# Editing an antibody Fv against an IS200/IS605 family transposase

The surface covered by this binder was made of helices and neighbouring strands on an IS200/IS605 family transposase from Planctomycetota. It mixed acidic and basic side chains with nonpolar patches of leucine, valine, proline and alanine. The binder was an antibody Fv, a pair of heavy and light variable domains.

The target sequence, possibly one domain of the protein: MRSLANTCRVGAVPSTFRQNYHHAVFSTRQRKYLITLEIEVRLYPFLDGVVRDLRCTLMAIGGTRDHVHLLIRYRADVSISDVMRHIKGRSSKWINDTFPKEGYFCWREGYAGLTVSQSVVGDVEAYIARQMEHHKRVDFRSELLALLRAHGVEFDEADVFK

The starting Fv: VH: QVQLVQSGAEVKKPGASVKVSCKASGYTFTYAPINWVRQATGQGLEWMGWMYPGVGNTGYAQKFQGRVTMTRNTSISTAYMELSSLRSEDTAVYYCARGPGRVYTRTSFGMDVWGQGTTVTVSS VL: QSVLTQPPSVSAAPGQKVTISCSGSSSYDGANSFYWYQQLPGTAPKLLIYSNKYRPSGIPDRFSGSKSGTSATLGITGLQTGDEADYYCGTPDPDDPDALVFGGGTKLTVL

Predicted complex (target, then binder):
């Protein structure tokens, strides 16, 4: 078996290799409004750094005071679940270390992770860009249900909102 | 009123540096990245890089890597682009442009507010 | 160098429809999101379309965008003399996460 790692630079993806896209949504514990503006303006670049360290690309990030959306591009040999674990773990530690006077910061356990086809990447980017406008009319609960249904994800409503 | 107002025209000799400023008003400066785009006379748009004012991190087009530095001073809501080792080919109008509002993207393609442009002329 | 090809010019009479194409080469198969900018003579560019088909507030619906594969199209209906401008497409470089690529631009002349 030939190892491609011995013949190709890591982090350079030729146009002939398939790219995967992941739309992740996760919220603060109990959906508390913990993501203040001061945290937000520093959190998003921090997450870009974490994603880059994990050899992925952060295509878009946005959100509100109680949740974030990420669109991540990654190669097939990357465990996206491990990437998400690092994203949540490193960011919560960093927020608590950097903003200790804001109280204890904690993400809710789990996240909604949806595979995104290349043909709809632009739609997901535009959706993420409009997060503040979107939530004037649609709460997070309604948004999450709509996303899961649009992607054909089977779920139990009672479990999603616990 | 959201605005980006740039510094005035510059005339430089080859080998010199130029630093263009871009002052933001009407929104929270740290909310969105600032892009720099240039356009030579009669030519198309050329993206140079972005800078995110909240942290000051940057991404530069490879063509300009090593010659361009993008910075900011958040206390006066001002972004800067400095281009060194100037050549005649660097003669262009230089624009700053704001990326999407509360969305951080590495590519910053939703440049919804543009400065008026700064003409930089490089001649001997 | 531009990896995005646009026709150098197009023209049409007032009231007519025009389309402007933006095509990536076959080696540029990772392009996902296209943006369109209008540049009126002597002015800075203005965002017309983001993420393939979405209009910012204030852009009339006679401007439309679409994407098919690695190609994008800007449509303008009900042409007005004020639409005479240069039009640029742009997309993130799929192979360089820090880069944006613009097409070469299309000059629209309204007769």
């Amino acid at each position: 078996m030939r190892s491609l790692a011995n013949t190709c630079r890591v982090g350079a993806v030729p146009s002939t290799f398939r790219q995967n896209y992941h739309h992740a949504v996760f919220s603060t514990r109990q959906r508390k409004y913990l993501i203040t503006l001061e945290i937000e303006v520093r959190l998003y670049p921090f997450l870009d750094g974490v994603v880059r360290d994990l050899r992925c690309t952060l295509m878009a990030i946005g959100g509100t005071r109680d949740h974030v959306h990420l669109l991540i591009r990654y190669r097939a040999d990357v465990s996206i679940s491990d990437v998400m674990r690092h994203i949540k773990g490193r960011s919560s530690k960093w927020i608590n270390d950097t903003f200790p006077k804001e109280g204890y910061f904690c993400w809710r356990e789990g996240y909604a992770g949806l595979t995104v086809s290349q043909s709809v990447v632009g739609d997901v980017e535009a959706y993420i860009a409009r997060q503040m406008e979107h939530h004037k009319r649609v709460d997070f609960r309604s948004e999450l249900l709509a996303l899961l249904r649009a992607h054909g994800v089977e779920f139990d409503e009672a479990d999603v909102f616990k | 009123q959201v605005q980006l107002v740039q510094s005035g025209a510059e005339v430089k000799k080859p080998g010199a540096s130029v630093k263009v400023s871009c002052k933001a008003s009407g929104y929270t400066f740290t909310y969105a990245p600032i892009n720099w785009v240039r356009q030579a006379t009669g030519q198309g748009l050329e993206w140079m890089g972005w800078m995110y004012p909240g942290v000051g991190n940057t991404g530069y087009a490879q063509k300009f890597q090593g010659r361009v530095t993008m910075t900011r001073n958040t206390s006066i809501s001002t972004a800067y682009m400095e281009l060194s080792s100037l050549r005649s080919e660097d003669t262009a109008v230089y624009y700053c442009a704001r990326g999407p509002g509360r969305v951080y993207t590495r590519t910053s393609f939703g440049m919804d507010v543009w400065g008026q442009g700064t003409t930089v002329t490089v001649s001997s | 160098q531009s990896v995005l090809t646009q026709p150098p010019s197009v023209s049409a009479a007032p009231g007519q429809k025009v389309t402007i194409s933006c095509s990536g080469s076959s080696s540029y198969d990772g392009a996902n999101s296209f943006y369109w900018y209008q540049q009126l003579p002597g002015t800075a560019p203005k965002l017309l379309i983001y993420s393939n088909k979405y209009r910012p507030s204030g852009i009339p619906d006679r401007f439309s965008g679409s994407k098919s594969g690695t190609s994008a199209t800007l449509g303008i209906t009900g042409l007005q003399t004020g639409d005479e401008a240069d039009y640029y497409c742009g997309t993130p470089d799929p192979d360089d996460p820090d880069a944006l690529v613009f097409g070469g631009g299309t000059k629209l002349t309204v007769l």

Binder residues carry the prefix H: for the heavy chain or L: for the light chain, and residues without a prefix belong to the target. Numbering is sequential along each chain and follows no antibody scheme. All structures and binding outcomes here were computed, and none was measured. Each step edited the current lead, meaning the best design up to that point.

Step 1. H:Arg102Tyr replaced an arginine in the CDR-H3 loop that formed a salt bridge with Glu40 and rested against Met132. With this edit made, the binder was predicted to bind about equally well, so the starting design remained the current lead. The tyrosine kept the Met132 contact but lost the salt bridge, while L:Asp29 gained a hydrogen bond to Tyr21. The charge pair may have been worth little, or the new bond may have offset its loss.

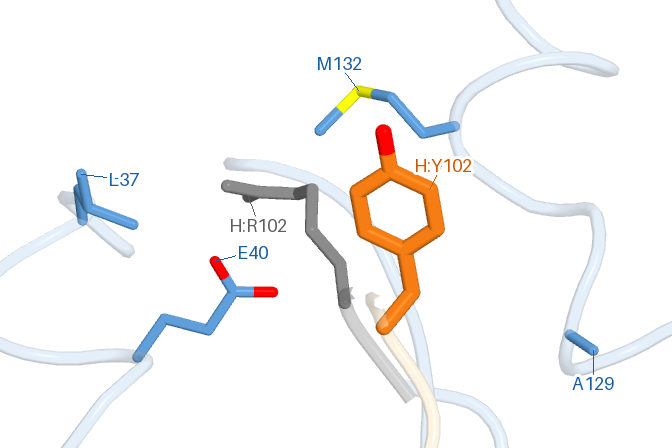
H:Arg102Tyr, with the old side chain in gray, the new one in orange, and target residues Leu37, Glu40, Ala129 and Met132 in blue. Each close-up shows one of several predicted models, with close polar atoms joined by dashes; only those that persist from model to model count as bonds in the text.

Step 2. H:Arg106Lys changed another CDR-H3 arginine, which paired with Asp48 but also lay near the positive charge of Arg52. Basically, the edit left predicted binding where it was, and it was not kept. Lysine retained the salt bridge and added packing against Asp48 and Leu58. Keeping the charge preserved both the attraction to Asp48 and the repulsion from Arg52, which probably explains the tie.

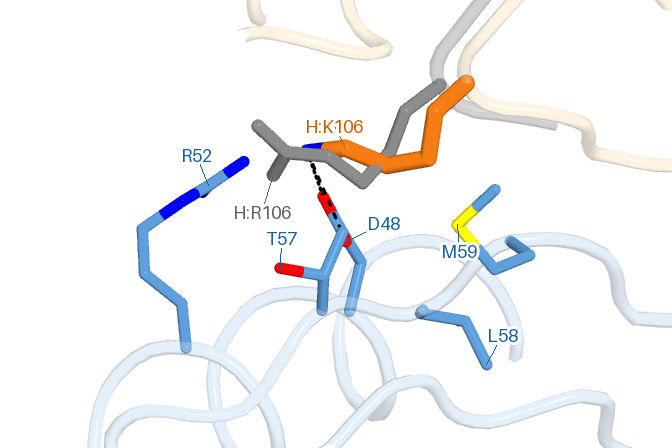
H:Arg106Lys among Asp48, Arg52, Thr57, Leu58 and Met59.

Step 3. L:Lys53Tyr replaced a CDR-L2 lysine that formed a salt bridge with Asp123. The edit was worth a look, because it impaired predicted binding, and the lysine stayed. Tyrosine only grazed Asp123, and a backbone hydrogen bond between L:Asp29 and Gln118 also disappeared. A neutral ring cannot complement a carboxylate as lysine does, so the lost charge pair was the likely cause, although the more distant loss may have contributed.

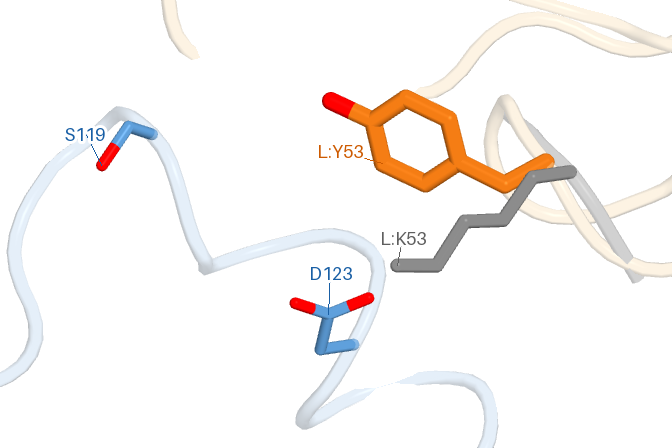
L:Lys53Tyr beside Ser119 and Asp123.

Step 4. H:Val103Trp enlarged a CDR-H3 valine that sat against Ala129. With tryptophan there, the binder was expected to hold the target about as well as before, and the current lead stood. The ring lay against Tyr44 and Pro45 instead of Ala129, and L:Pro97 picked up a contact with Thr57. The larger side chain seemed to trade one nonpolar patch for another of similar value.

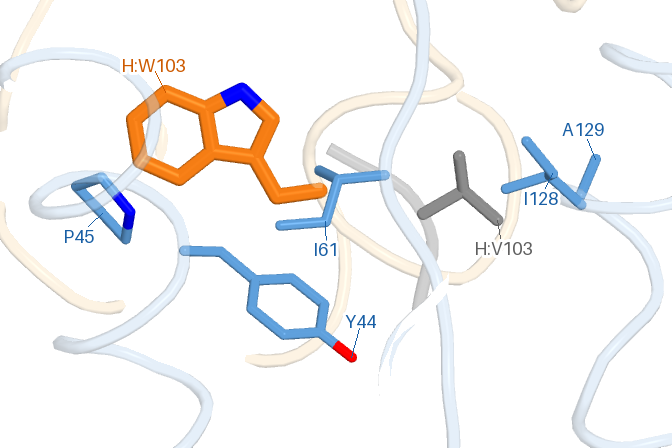
H:Val103Trp with Tyr44, Pro45, Ile61, Ile128 and Ala129.

Step 5. H:Thr30Leu changed a CDR-H1 threonine that only brushed Val41. The edit pushed computed binding upward, and this variant became the current lead. Leucine itself still made only marginal contact with Val41, but in CDR-H3, H:Arg106 now packed against Met59 and H:Thr107 against Glu125. The local contacts did not explain the gain. A nonpolar side chain may have suited the surroundings of Val41, or it may have shifted how the loops were seated.

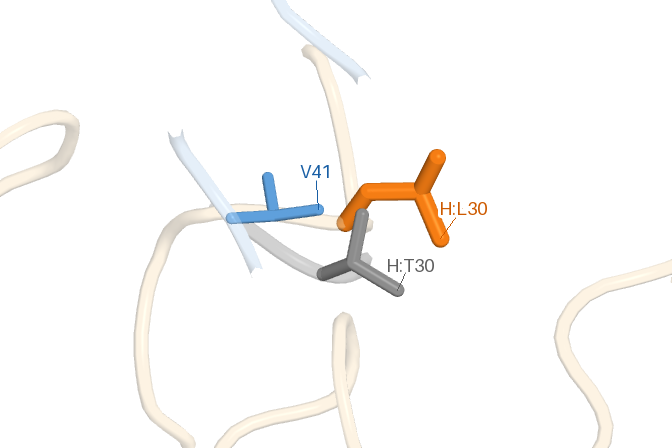
H:Thr30Leu near Val41.

Step 6. L:Pro97Tyr replaced a CDR-L3 proline that was just within reach of Thr57. The edit was instructive, because it hardly moved predicted binding, and it was set aside. Tyrosine spread over Thr57, Met59 and Arg73, and H:Arg102 added packing against Glu40. However, the CDR-H3 contacts gained in step 5 were lost, and H:Arg106 came near the like charge of Arg52. Gains at the edited site were plausibly cancelled elsewhere, which is a reason to inspect the whole interface after any edit.

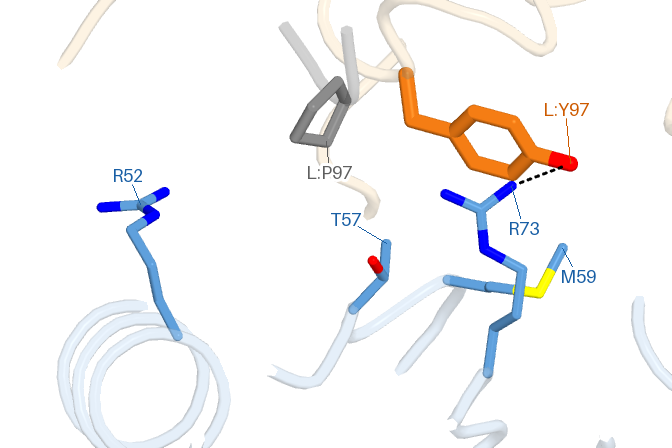
L:Pro97Tyr with Arg52, Thr57, Met59 and Arg73.

Step 7. H:Arg106Asn removed an arginine that, in the current lead, lay against Met59, shared a backbone-to-backbone hydrogen bond with it and sat near the positive Arg73. Once the edit was made, the binder was predicted to bind about equally well, so arginine was retained. Asparagine hydrogen-bonded to Arg52 in place of those contacts, and H:Thr107 lost its packing against Glu125. Relief from repulsion and a new bond may have balanced the losses. A positive charge did not appear necessary here.

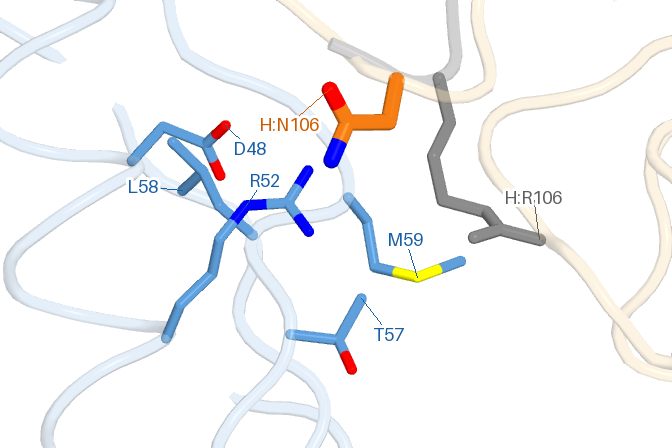
H:Arg106Asn among Asp48, Arg52, Thr57, Leu58 and Met59.

Step 8. L:Gly30Ser added a side chain to a CDR-L1 glycine that scarcely met Gln118. In essence, the edit pushed modelled binding neither up nor down, and it was not carried forward. Serine hydrogen-bonded to Gln118, and L:Asp29 gained a hydrogen bond to Tyr21 and a salt bridge with Arg73, while L:Ser51 lost contact with Gly122. Polar groups must give up bonds to water before they pair, which may be why the additions brought no clear benefit.

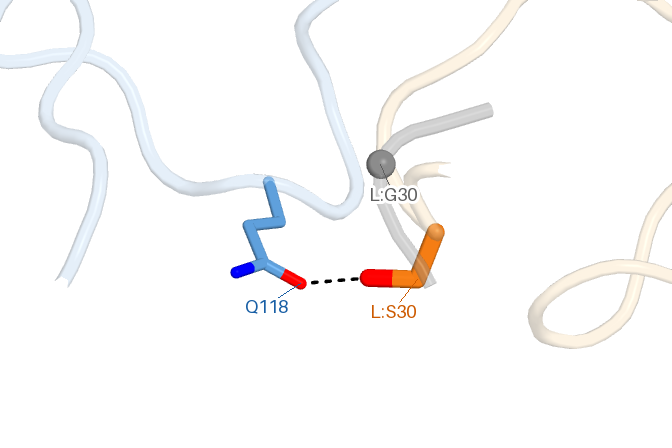
L:Gly30Ser beside Gln118, with the old binder laid onto the new pose.

Step 9. H:Val55Trp replaced a CDR-H2 valine that rested on Arg42 and Pro45. The edit deserved a look, because so much added bulk left predicted binding about the same, and valine stayed. Tryptophan kept both partners and also reached Phe46 and Trp94. The contacts did not explain the tie, though valine may already have supplied the useful part of the packing.

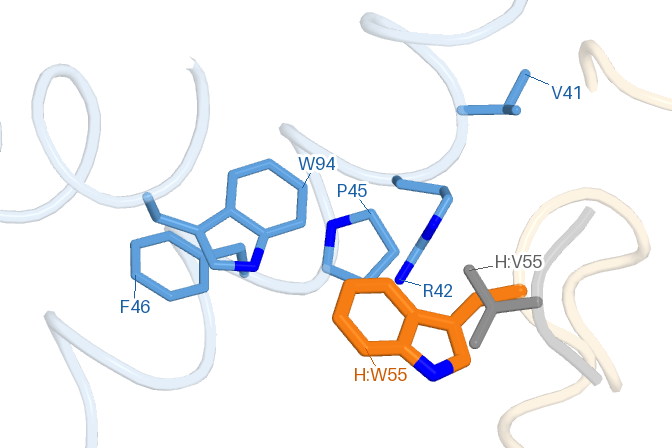
H:Val55Trp with Val41, Arg42, Pro45, Phe46 and Trp94.

Step 10. H:Thr107Val exchanged a hydroxyl for a methyl group on a CDR-H3 residue that leaned against Glu125. With valine in place, the binder was expected to bind much as before, and the current lead was unchanged. Valine made no consistent contact with the target, which suggested that the threonine's packing against Glu125 had contributed little.

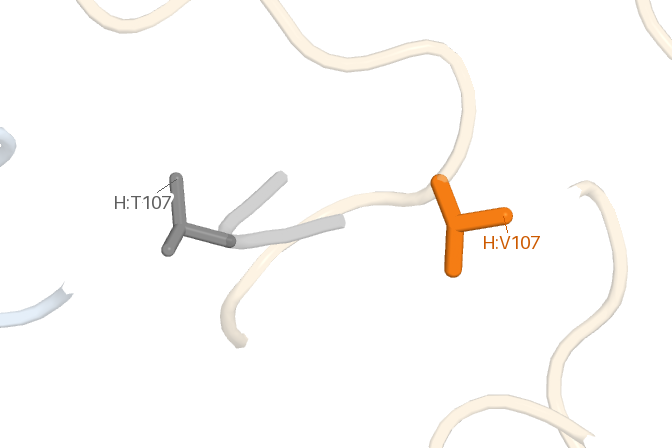
H:Thr107Val, with the old binder laid onto the new pose and no target residue close enough to draw.

Step 11. H:Arg102Gln put a neutral amide in place of the arginine that still paired with Glu40 and touched Met132. Basically, the edit moved predicted binding nowhere, and it was dropped. Like tyrosine in step 1, glutamine kept the Met132 contact and gave up the salt bridge. This time nothing was gained elsewhere, which strengthened the inference that this charge pair was dispensable.

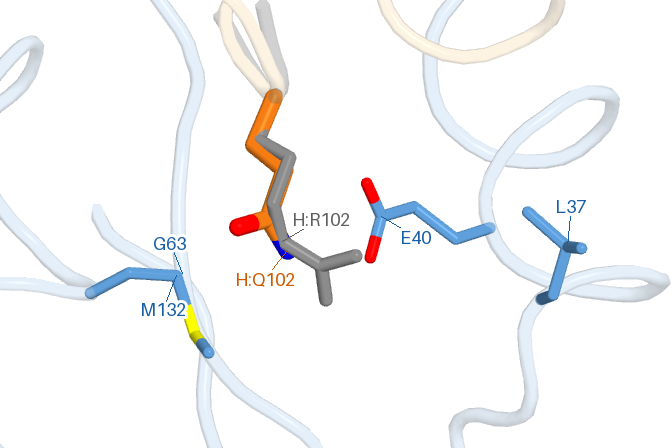
H:Arg102Gln with Leu37, Glu40, Gly63 and Met132.

Step 12. H:Tyr31Thr shortened a CDR-H1 residue whose ring lay against Leu37. The edit was worth attention, because it improved predicted binding, and it joined H:Thr30Leu in the current lead. Threonine only skimmed Leu37, Glu40 and Val41, but H:Thr28 now settled against Leu37 and H:Arg102 packed against Glu40. Removing the bulky ring may have let neighbouring residues fit this helix more closely.

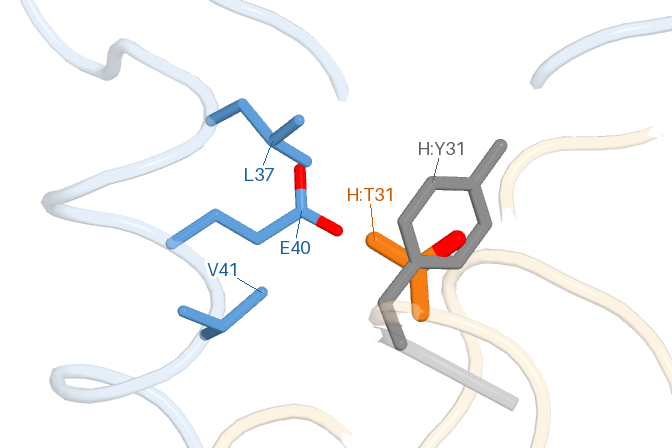
H:Tyr31Thr beside Leu37, Glu40 and Val41.

Step 13. H:Leu30Ile moved the branch point of a side chain that now lightly touched Leu37 and Val41. With that edit made, the binder was predicted to bind about equally well, so leucine was kept. Isoleucine packed more fully against both residues, H:Thr31 took over the Leu37 contact from H:Thr28, and H:Val103 reached Ile128. The position seemed to favor aliphatic character without being particular about shape.

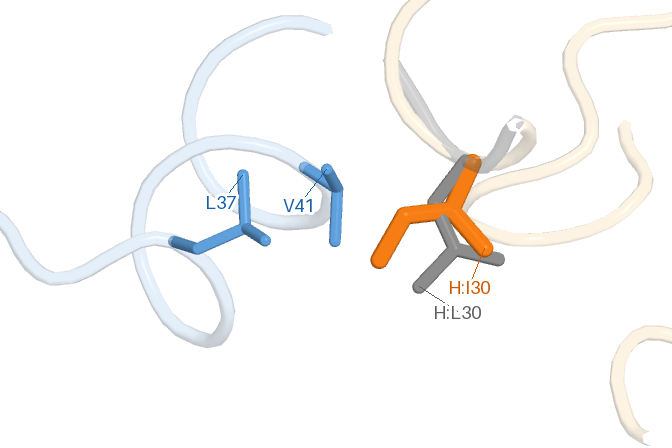
H:Leu30Ile beside Leu37 and Val41.

Step 14. H:Thr107Gly removed a side chain that, in the current lead, made only glancing contact with Met59. The edit pushed computed binding in neither direction and was not adopted. Glycine had no lasting contact with the target, while L:Pro97 gained packing against Thr57 and H:Arg102 lost its packing against Glu40. Together with step 10, this suggested that the side chain here did little for the interface.

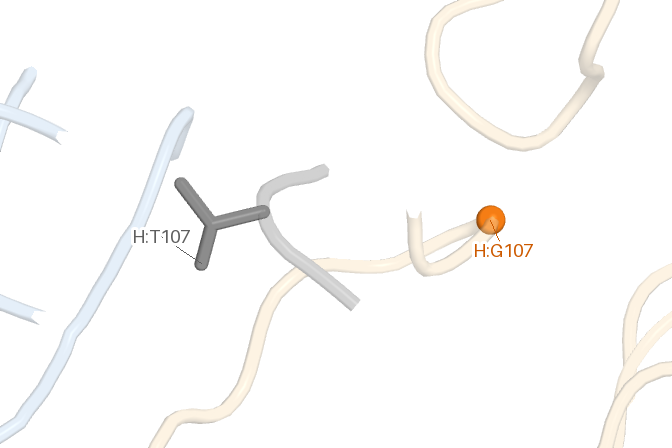
H:Thr107Gly, with the old binder laid onto the new pose and no target residue near enough to show.

Step 15. H:Tyr52Trp enlarged a CDR-H2 aromatic residue that lay against Val41 and Pro45. The edit was informative, because it left predicted binding about level, and tyrosine remained. Tryptophan exchanged that packing for a hydrogen bond to the backbone of Val41. H:Thr31 and H:Arg102 met Leu37 in place of H:Thr28, and L:Asp29 formed a salt bridge with Arg73. The two arrangements were apparently of similar worth.

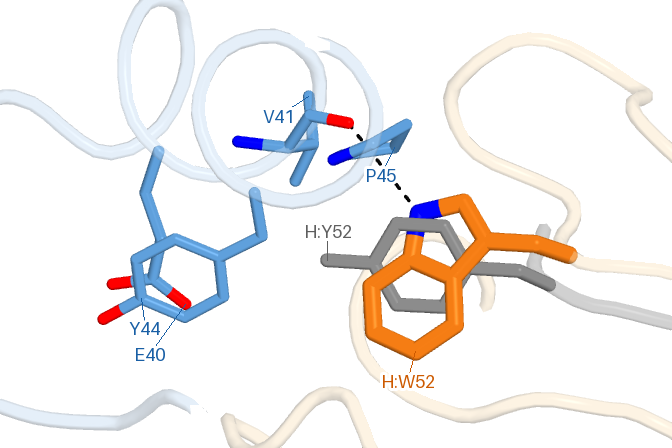
H:Tyr52Trp with Glu40, Val41, Tyr44 and Pro45.

The best design overall was the variant from step 12, carrying H:Thr30Leu/H:Tyr31Thr. It ranked far above the start in predicted binding, and its interface was modelled with confidence.

Its sequence: VH: QVQLVQSGAEVKKPGASVKVSCKASGYTFLTAPINWVRQATGQGLEWMGWMYPGVGNTGYAQKFQGRVTMTRNTSISTAYMELSSLRSEDTAVYYCARGPGRVYTRTSFGMDVWGQGTTVTVSS VL: QSVLTQPPSVSAAPGQKVTISCSGSSSYDGANSFYWYQQLPGTAPKLLIYSNKYRPSGIPDRFSGSKSGTSATLGITGLQTGDEADYYCGTPDPDDPDALVFGGGTKLTVL

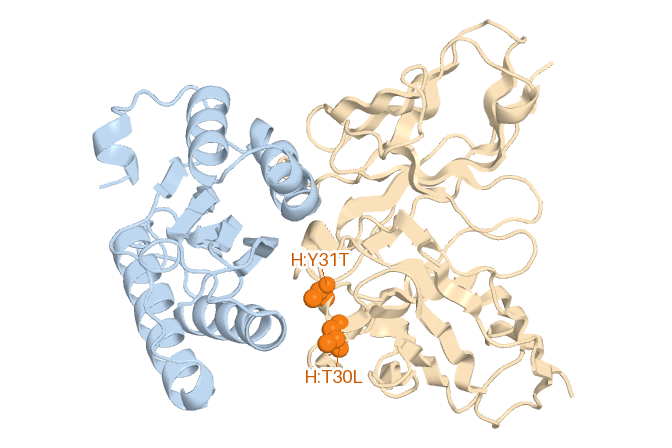
The whole final complex, with the target in pale blue, the binder in pale orange and the side chains of H:Thr30Leu/H:Tyr31Thr as orange spheres.

In this model, CDR-H3 carried much of the interface. H:Tyr104 lay against Tyr44, Pro45, Asp48 and Ile61 and paired its backbone with that of Ile61, while H:Thr105 hydrogen-bonded to the backbone of Met59. H:Pro100 and H:Val103 covered Ala129, and from CDR-H2, H:Tyr52 and H:Val55 met Pro45. On the light chain, L:Tyr50, L:Ser51 and L:Tyr54 gathered around Ala126, L:Lys53 and L:Tyr54 engaged Asp123, L:Ser33 bonded to Glu125, and L:Asp98 paired with Arg52. Many of these positions were never edited, so their importance was inferred from contacts alone.

For this target, the predictions favored an aliphatic side chain, leucine or isoleucine, at H:30 and the smaller threonine over tyrosine at H:31, both near Leu37 and Val41. They also favored the positive lysine at L:53, opposite Asp123. Positive charge appeared optional at H:102 and H:106, and H:107 tolerated both valine and glycine. They argued against a bulky ring at H:31 or a neutral aromatic at L:53, and they gave no reason to add larger aromatics at H:52, H:55, H:103 or L:97 simply to touch more of the target.